# Nanobody design against a Cellulomonadaceae I25 cystatin

Target, proteinase inhibitor I25 cystatin (possibly a single domain): MHLTAQVRHAADVDRVAALLADERFVAEKVGSTGALQQQVDVVGTSDEAFTVTTRRQMPTTAVPPQFRSLLGSTLEVRQVEAWEPPAPGERRGTVVVEITGAPVRLTGTMRLVQEDDGTTTQEYDGELKASVPLFAAAVEQATAGAIREAIRVEEQTAAAWLRR

Starting nanobody, numbered sequentially like the target: QVQLQESGGGLVQPGGSLRLSCAASGSISSMIIAGWYRQDPGKGRELVALIFSSGRTNYAGSVKGRFTISRDNAKNTVYLEMSSLKPEDTAVYYCNALYLGPDFRFGEFWGQGTQVTVSS

Predicted starting complex, target first:
């Protein structure tokens, strides 16, 4: 399943990148998605290349009922964001999300684009795959909904941080 | 399970050249990011160079223009070509990589390190 999303931030590209590389911001946005437990690791700095790795335990209560009986009480979500060094007016990155137990994977690209008005557009463009032969499309669609909700949580968390 | 093996370290005179190799073994679908770090005794690991799946690279300022990172995807191997070596480049060099496995899993791996000594 192809997946795209975008978010607008009221800050320039460098300030947004600094936020994305901030361990405290990452921990808050992960917690705001309803994670029961989490681990966050940030390597590098926003003025160079940086990598954000997260692991979270998510309750299955938000999973559609038709799939919940196939899963345990929790799912493990592992994610990496690998951000390239700054370029004029942009940043590029790679994202991988792995959902253990409901074998689903997102692989894709991320982009920060500096807008003329001083804001930044954050873009996601990826491929979502499930390895469940008969129900792959339905599982992919349900997972895409959860991913878009997590992106909205990131947008809200970022807006609060950028006003500080 | 992926394992990383470094090779190519050794003793070299100032101004000399070395080529480090980092070979990955095990079940790998693709590389997300790979790189080289170095460490002096009693200090933390310092980033030297990175290569992304896009082919884009990043270098520490102290090595820019002297070192080149590259990869051979067919061999699952990452290289560091080091030229114009200085005594300050003396360190243990570690390979680090984030690989995507065939089982919808990814992992970060470190090699054991290879010594580079630049001394007359």
């Amino acid at each position: 399943m192809h997946l795209t999303a975008q978010v607008r931030h009221a800050a320039d590209v460098d300030r947004v990148a600094a936020l994305l590389a901030d361990e405290r911001f990452v921990a808050e946005k992960v917690g705001s998605t309803g994670a029961l437990q989490q681990q966050v690791d940030v390597v590098g700095t926003s003025d160079e290349a940086f990598t954000v790795t997260t692991r979270r335990q998510m309750p299955t209560t938000a999973v559609p009922p038709q799939f919940r009986s196939l899963l345990g009480s929790t799912l493990e979500v592992r994610q990496v964001e690998a951000w390239e060094p700054p370029a004029p007016g942009e940043r590029r990155g790679t994202v991988v999300v792995e959902i253990t137990g409901a074998p689903v994977r997102l692989t894709g690209t991320m982009r920060l684009v500096q807008e003329d008005d001083g804001t930044t557009t954050q873009e996601y463009d990826g491929e979502l795959k499930a390895s469940v032969p008969l129900f792959a499309a339905a599982v992919e669609q349900a997972t895409a909904g959860a991913i878009r909700e997590a992106i909205r949580v990131e947008e809200q968390t970022a807006a609060a941080w950028l006003r500080r | 399970q992926v394992q990383l093996q470094e090779s190519g370290g050794g003793l070299v005179q100032p101004g000399g050249s070395l080529r480090l190799s980092c070979a990955a073994s095990g079940s790998i679908s693709s590389m997300i990011i790979a790189g080289w770090y170095r460490q002096d005794p009693g200090k933390g690991r310092e980033l030297v160079a990175l290569i992304f799946s896009s082919g884009r690279t990043n270098y520490a300022g102290s090595v820019k223009g002297r070192f080149t990172i590259s990869r051979d995807n067919a061999k699952n191997t990452v290289y560091l070509e080091m030229s114009s070596l200085k005594p300050e480049d003396t360190a243990v060099y570690y390979c680090n990589a984030l690989y995507l496995g065939p089982d919808f899993r990814f992992g970060e791996f470190w090699g054991q390190g290879t010594q580079v000594t630049v001394s007359s």

Every structure and binding outcome here is a computed prediction, with no affinity measurements behind it.

## CDR3 around target R105

Round 1. Following L100F, predicted binding was reduced. The binder's L100 had rested against target R105 and T107, but the phenylalanine variant could not be placed reliably. A rigid ring may have fitted this strand surface less well than the smaller leucine.

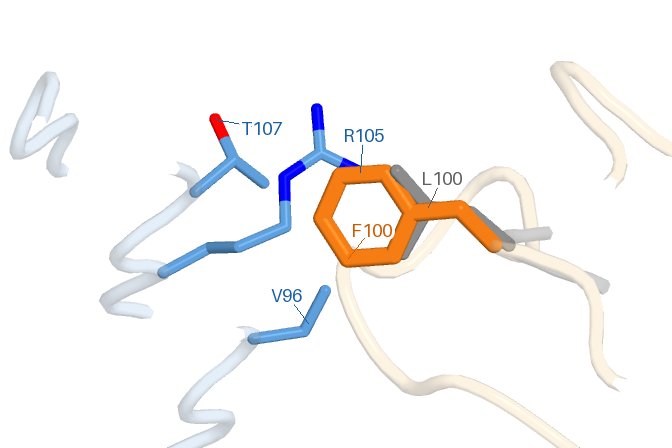
L100F laid onto the earlier pose near target V96, R105 and T107, with the old side chain gray, the new one orange and target residues blue. The close-ups each come from a single predicted structure, whose polar contacts are dashed; the description keeps to bonds found in a majority of the models.

Round 2. Consider F104Q, which greatly worsened modelled binding. The binder's F104 had lain against target R105, K129 and S131, and glutamine left the docking uncertain. Arginine and lysine have long hydrocarbon stems, which probably suited an aromatic face better than a polar amide.

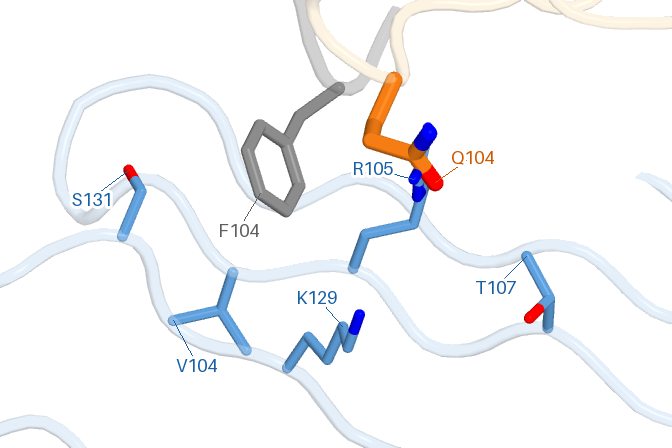
F104Q laid onto the earlier pose near target R105, K129 and S131.

Round 3. Under G101L, the predicted interaction was strongly favoured, and the variant became the baseline. Leucine kept glycine's backbone hydrogen bond to target R105 and added no side-chain contact. The binder's own R105 gained a backbone hydrogen bond to target R105 while losing its salt bridge to target E98. Replacing a flexible glycine may have steadied the loop.

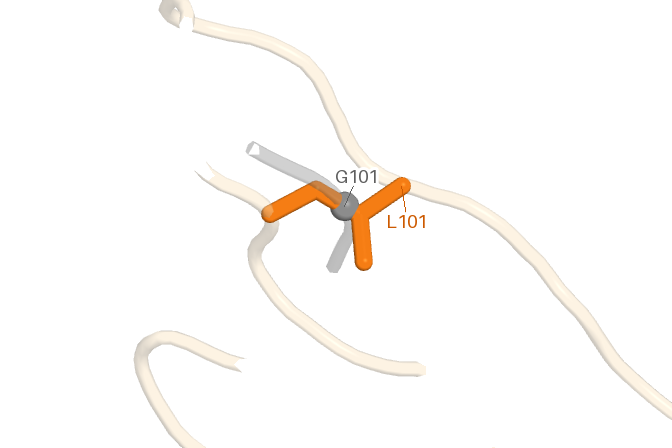
G101L, with no target residue near enough to draw.

## The strands bearing target V96 and E98

Round 4. Once I32L was in CDR1, predicted affinity was much lower. Isoleucine had touched target T94 and V96, whereas leucine reached only V96. The two are equal in size, so the fit seemed to depend on isoleucine's branch close to the backbone.

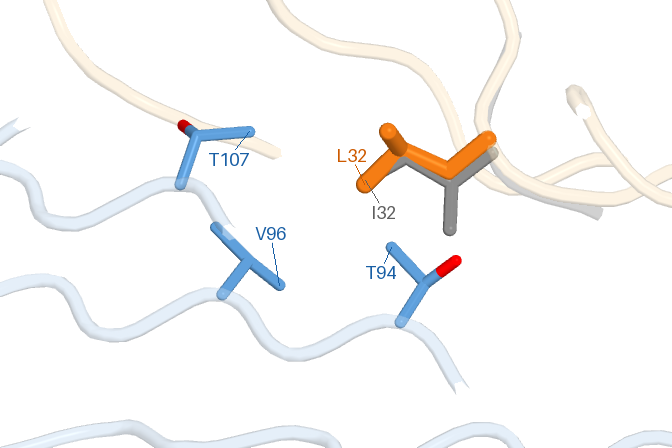
I32L beside target T94, V96 and T107.

Round 5. Following R105E in the binder, modelled binding fell sharply. The arginine had leaned on target E98 and made its backbone bond to target R105, while glutamate yielded no dependable complex. Placing a negative charge beside E98 was the likely problem.

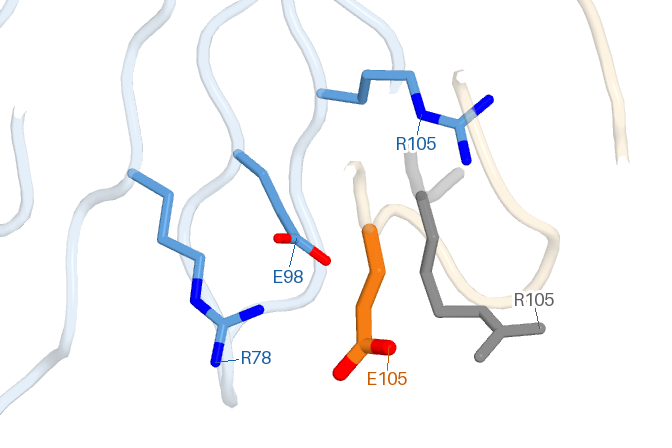
Binder R105E near target R78, E98 and R105.

## CDR2 and the target's E84 loop

Round 6. Consider T57V, which left predicted binding about the same and was not kept. Both threonine and the similarly shaped valine only grazed target P85, so the hydroxyl apparently contributed little.

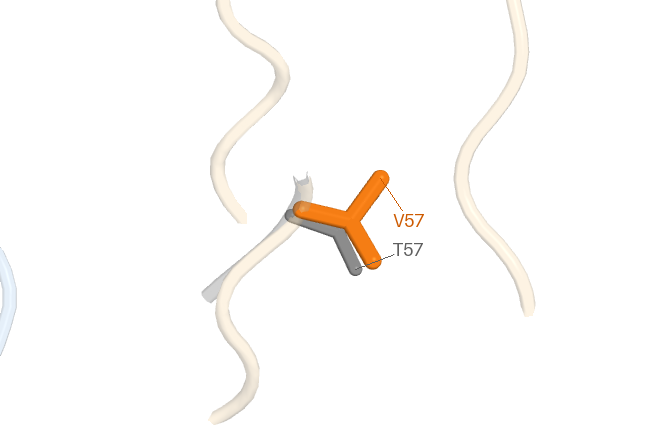
T57V, with no target residue within drawing range.

Round 7. Under R56H, the modelled interaction was strongly disfavoured. The binder's arginine had lain along target E84 and P85, forming a salt bridge with E84 and hydrogen bonds to the backbone of P85 and P86. The histidine variant had no trustworthy pose, perhaps because a stiff ring could not adapt to this loop.

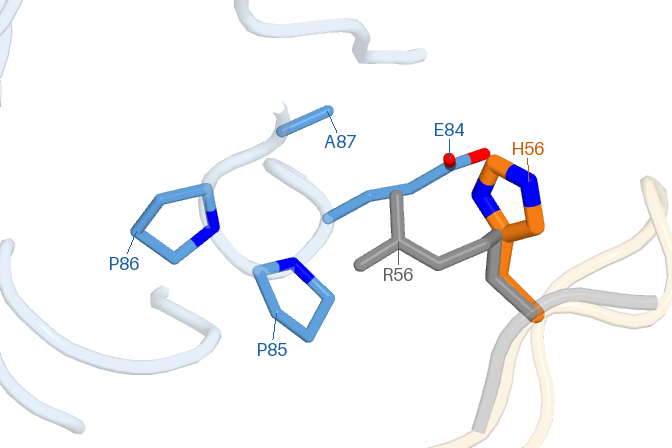
R56H laid onto the earlier pose near target E84, P85, P86 and A87.

Round 8. Once F52Y was in the sequence, expected affinity was far lower. The binder's F52 had nestled against target A49, A82, W83 and E84, and with tyrosine the binding geometry became uncertain. The added hydroxyl may have lacked room or a hydrogen-bonding partner.

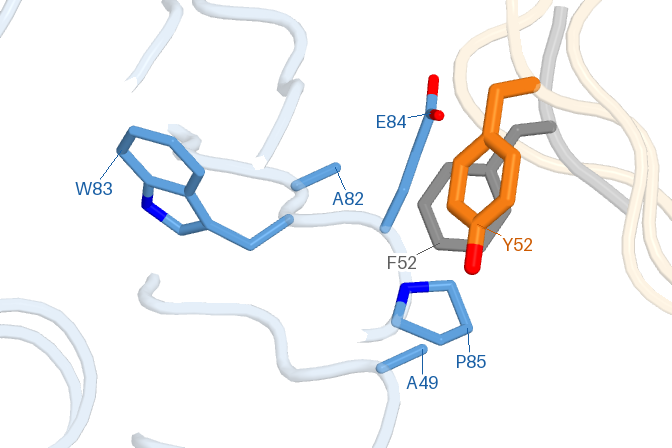
F52Y among target A49, A82, W83 and E84.

Round 9. Following F52W, predicted binding also dropped steeply. Tryptophan gave no reliable arrangement in place of phenylalanine's contacts. Taken with tyrosine, this suggested a snug site with little room for a larger aromatic side chain.

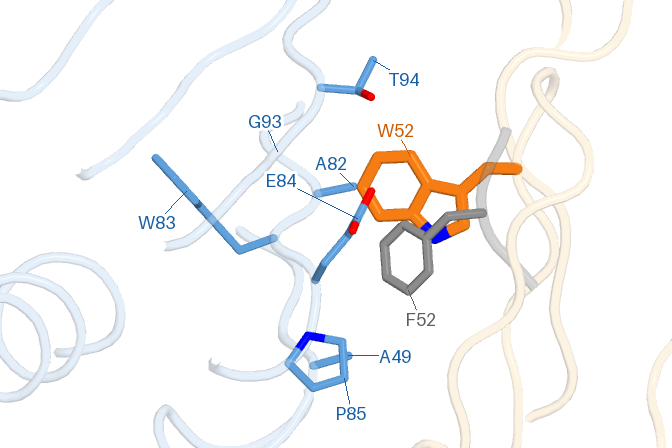
F52W among target A49, A82, W83, E84 and T94.

## The CDR3 turn and target R78 to V80

Round 10. Consider P102S, which improved predicted binding and joined G101L in the baseline. Neither proline nor serine held a lasting contact with the target. The binder's F104, however, gained contact with target P103 and V104, while its R105 lost the backbone bond to target R105. Removing proline's constraint may have let the loop settle differently.

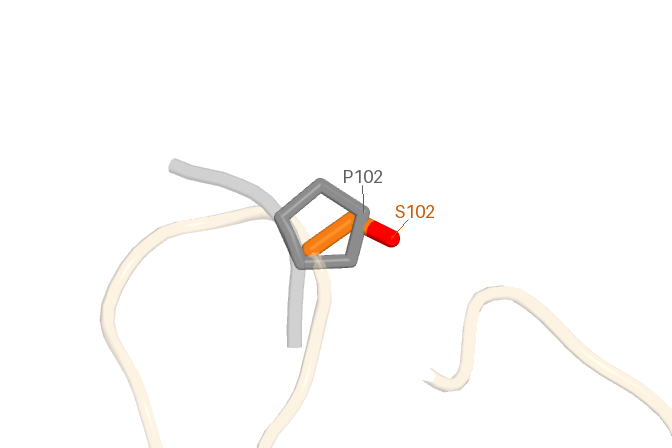
P102S, with no target residue close enough to show.

Round 11. Under F106L, the predicted interaction was heavily disfavoured. The binder's F106 had spread across target R78, Q79, V80, V96 and E98, with backbone hydrogen bonds to R78 and E98. The leucine variant could not be docked convincingly. A broad, flat ring was probably needed to cover these strands and hold the backbone in position.

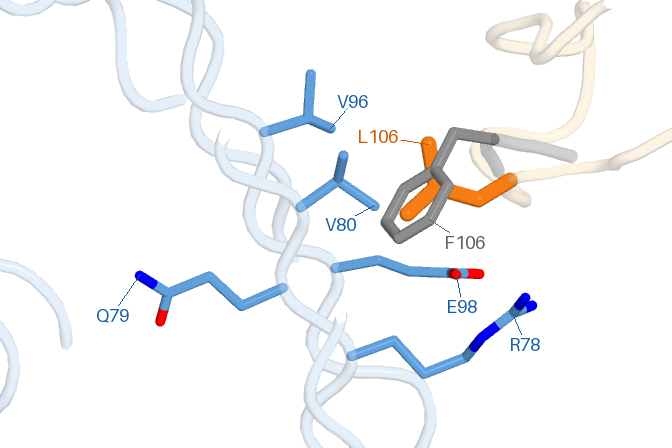
F106L against target R78, Q79, V80, V96 and E98.

## CDR2 from target V43 to P86

Round 12. Once L50W was in the sequence, predicted affinity was higher, and the mutation was carried forward. Leucine had only brushed target A49, whereas tryptophan covered V43, A49, F50 and T51, plausibly burying a largely nonpolar surface that leucine could not reach.

Elsewhere, binder N58 gained a hydrogen bond to the target's A49 backbone, and binder F106 reached target V97. Binder L100 lost a contact with target V96, and binder F104 withdrew from target P103 and V104.

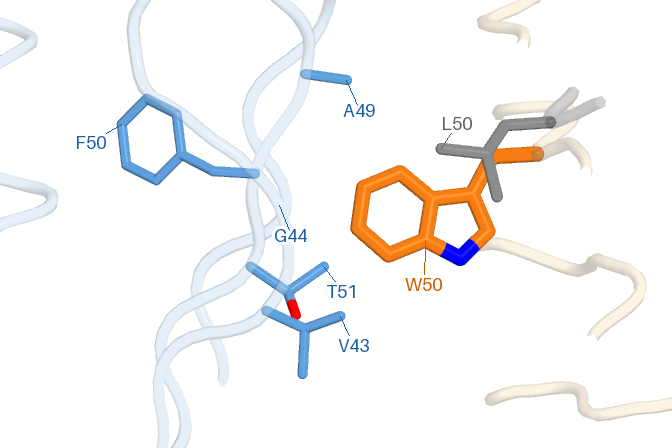
L50W beside target V43, A49, F50 and T51.

Round 13. Following R56S, predicted binding was essentially unaltered, so arginine stayed. In this baseline it touched target E84 and P85 and bonded to the P85 and P86 backbone, without the earlier salt bridge. Serine instead touched E84 and hydrogen-bonded to it. That bond may have compensated, and a positive charge appeared dispensable.

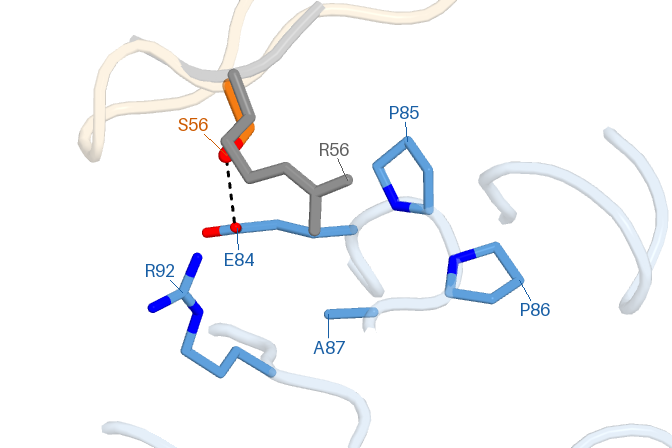
R56S near target E84, P85 and P86.

## Around target T51, A82 and E98

Round 14. Consider I33V in CDR1, which made little difference to modelled binding and was not adopted. Isoleucine had rested on target A82, while the shorter valine only skimmed T51 and A82. Binder L100 regained target V96 and binder F104 regained target P103, but binder F106 lost target V97. These small shifts may have cancelled out.

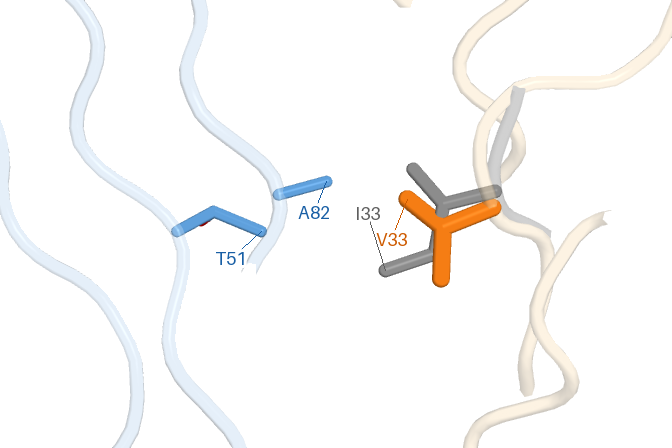
I33V near target T51 and A82.

Round 15. Under binder R105H, the predicted interaction was largely unaffected, and the baseline stood. Arginine had by then recovered both its salt bridge to target E98 and its backbone bond to target R105. Histidine lost these but stayed against E98 and hydrogen-bonded to it. Alongside R105E, this suggested that a partner compatible with the carboxylate mattered more than a full positive charge.

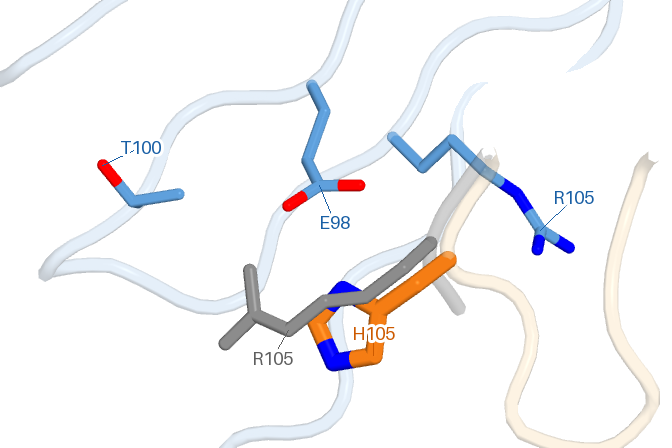
Binder R105H near target E98, T100 and R105.

Round 16. Once I33R was in the sequence, expected affinity was about unchanged, and isoleucine was retained. Arginine traded the contact with target A82 for a hydrogen bond to target T51. Binder W50 lost T51 and binder F106 lost target V97, while binder L100 gained target V96 and binder F104 gained target P103 and V104. Position 33 seemed tolerant of quite different chemistry.

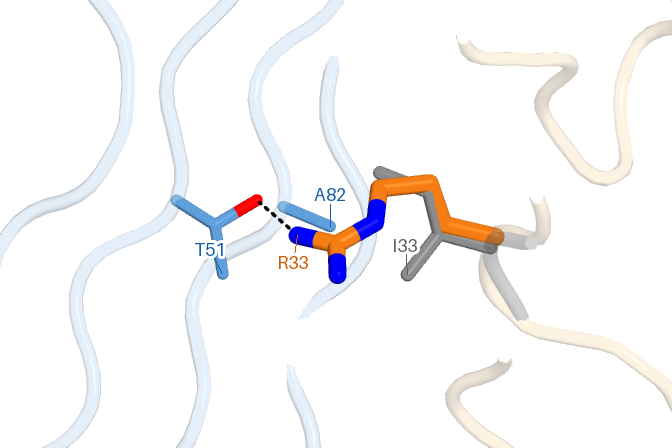
I33R near target T51 and A82.

## The E84 loop and the R105 strand

Round 17. Following R56Y, predicted binding was greatly reduced. Tyrosine still lay against target E84 and P85, but lost arginine's hydrogen bonds to the P85 and P86 backbone and formed none of its own. Since serine had been tolerated and histidine had not, the site seemed to prefer a hydrogen-bond donor without a rigid ring.

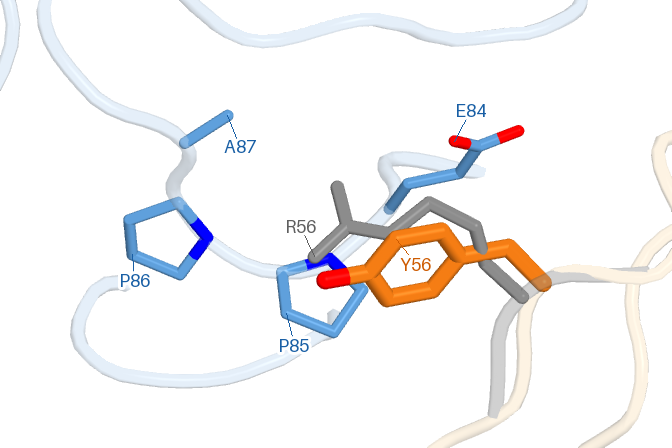
R56Y near target E84, P85 and P86.

Round 18. Consider the reversion L101G, which worsened predicted binding, leaving leucine in the baseline. Both residues made the same backbone hydrogen bond to target R105, so the contacts did not explain the difference. The result agreed with round 3 and with a possible effect on loop flexibility.

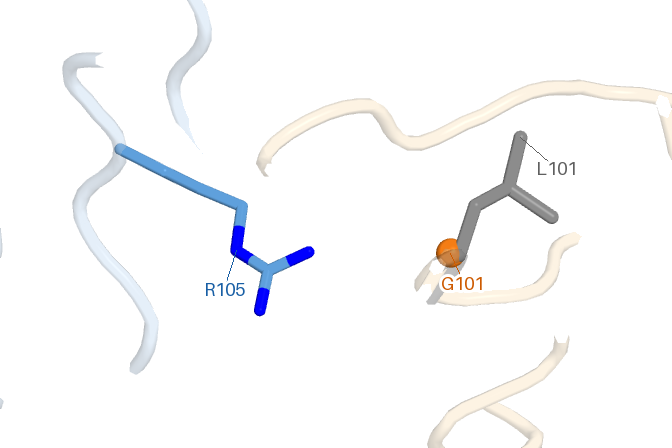
L101G beside target R105.

## What the target wants from a binder

The best design combined L50W, G101L and P102S. Its interface was modelled with confidence, and it was predicted to bind far better than the starting nanobody.

Its sequence: QVQLQESGGGLVQPGGSLRLSCAASGSISSMIIAGWYRQDPGKGRELVAWIFSSGRTNYAGSVKGRFTISRDNAKNTVYLEMSSLKPEDTAVYYCNALYLLSDFRFGEFWGQGTQVTVSS

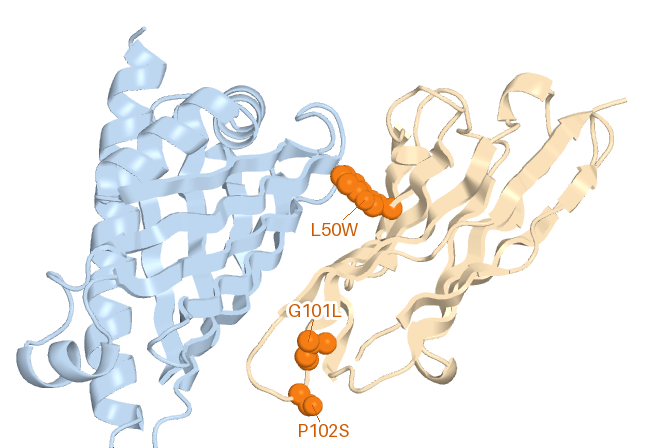
The whole final complex, with the target pale blue, the binder pale orange and the side chains that differ from the start as orange spheres.

The predictions favoured closely fitted hydrophobic side chains across the target's strands. On the binder, that meant tryptophan at 50 over the V43 and A49 to T51 patch, phenylalanine at 52 against A82 and W83, and phenylalanine at 106 across R78 to V80 and V96. They also favoured I32 on target T94 and V96, L100 on target R105 and T107, and F104 by target K129 and S131. Even conservative changes were unfavourable, including leucine at 32 or 106, phenylalanine at 100, and tyrosine or tryptophan at 52. Polar glutamine at 104 also fared badly.

The target's acidic residues appeared to want hydrogen-bond donors. Arginine or serine at binder 56 suited the E84 loop, where binder S54 also bonded, and arginine or histidine at binder 105 suited E98. The predictions argued against histidine or tyrosine at 56 and glutamate at 105.

In the CDR3 turn, they favoured leucine over glycine at 101 and serine over proline at 102, probably through loop conformation, since neither side chain made steady contact with the target. Binder positions 33 and 57 tolerated the mutations tried, with no predicted gain.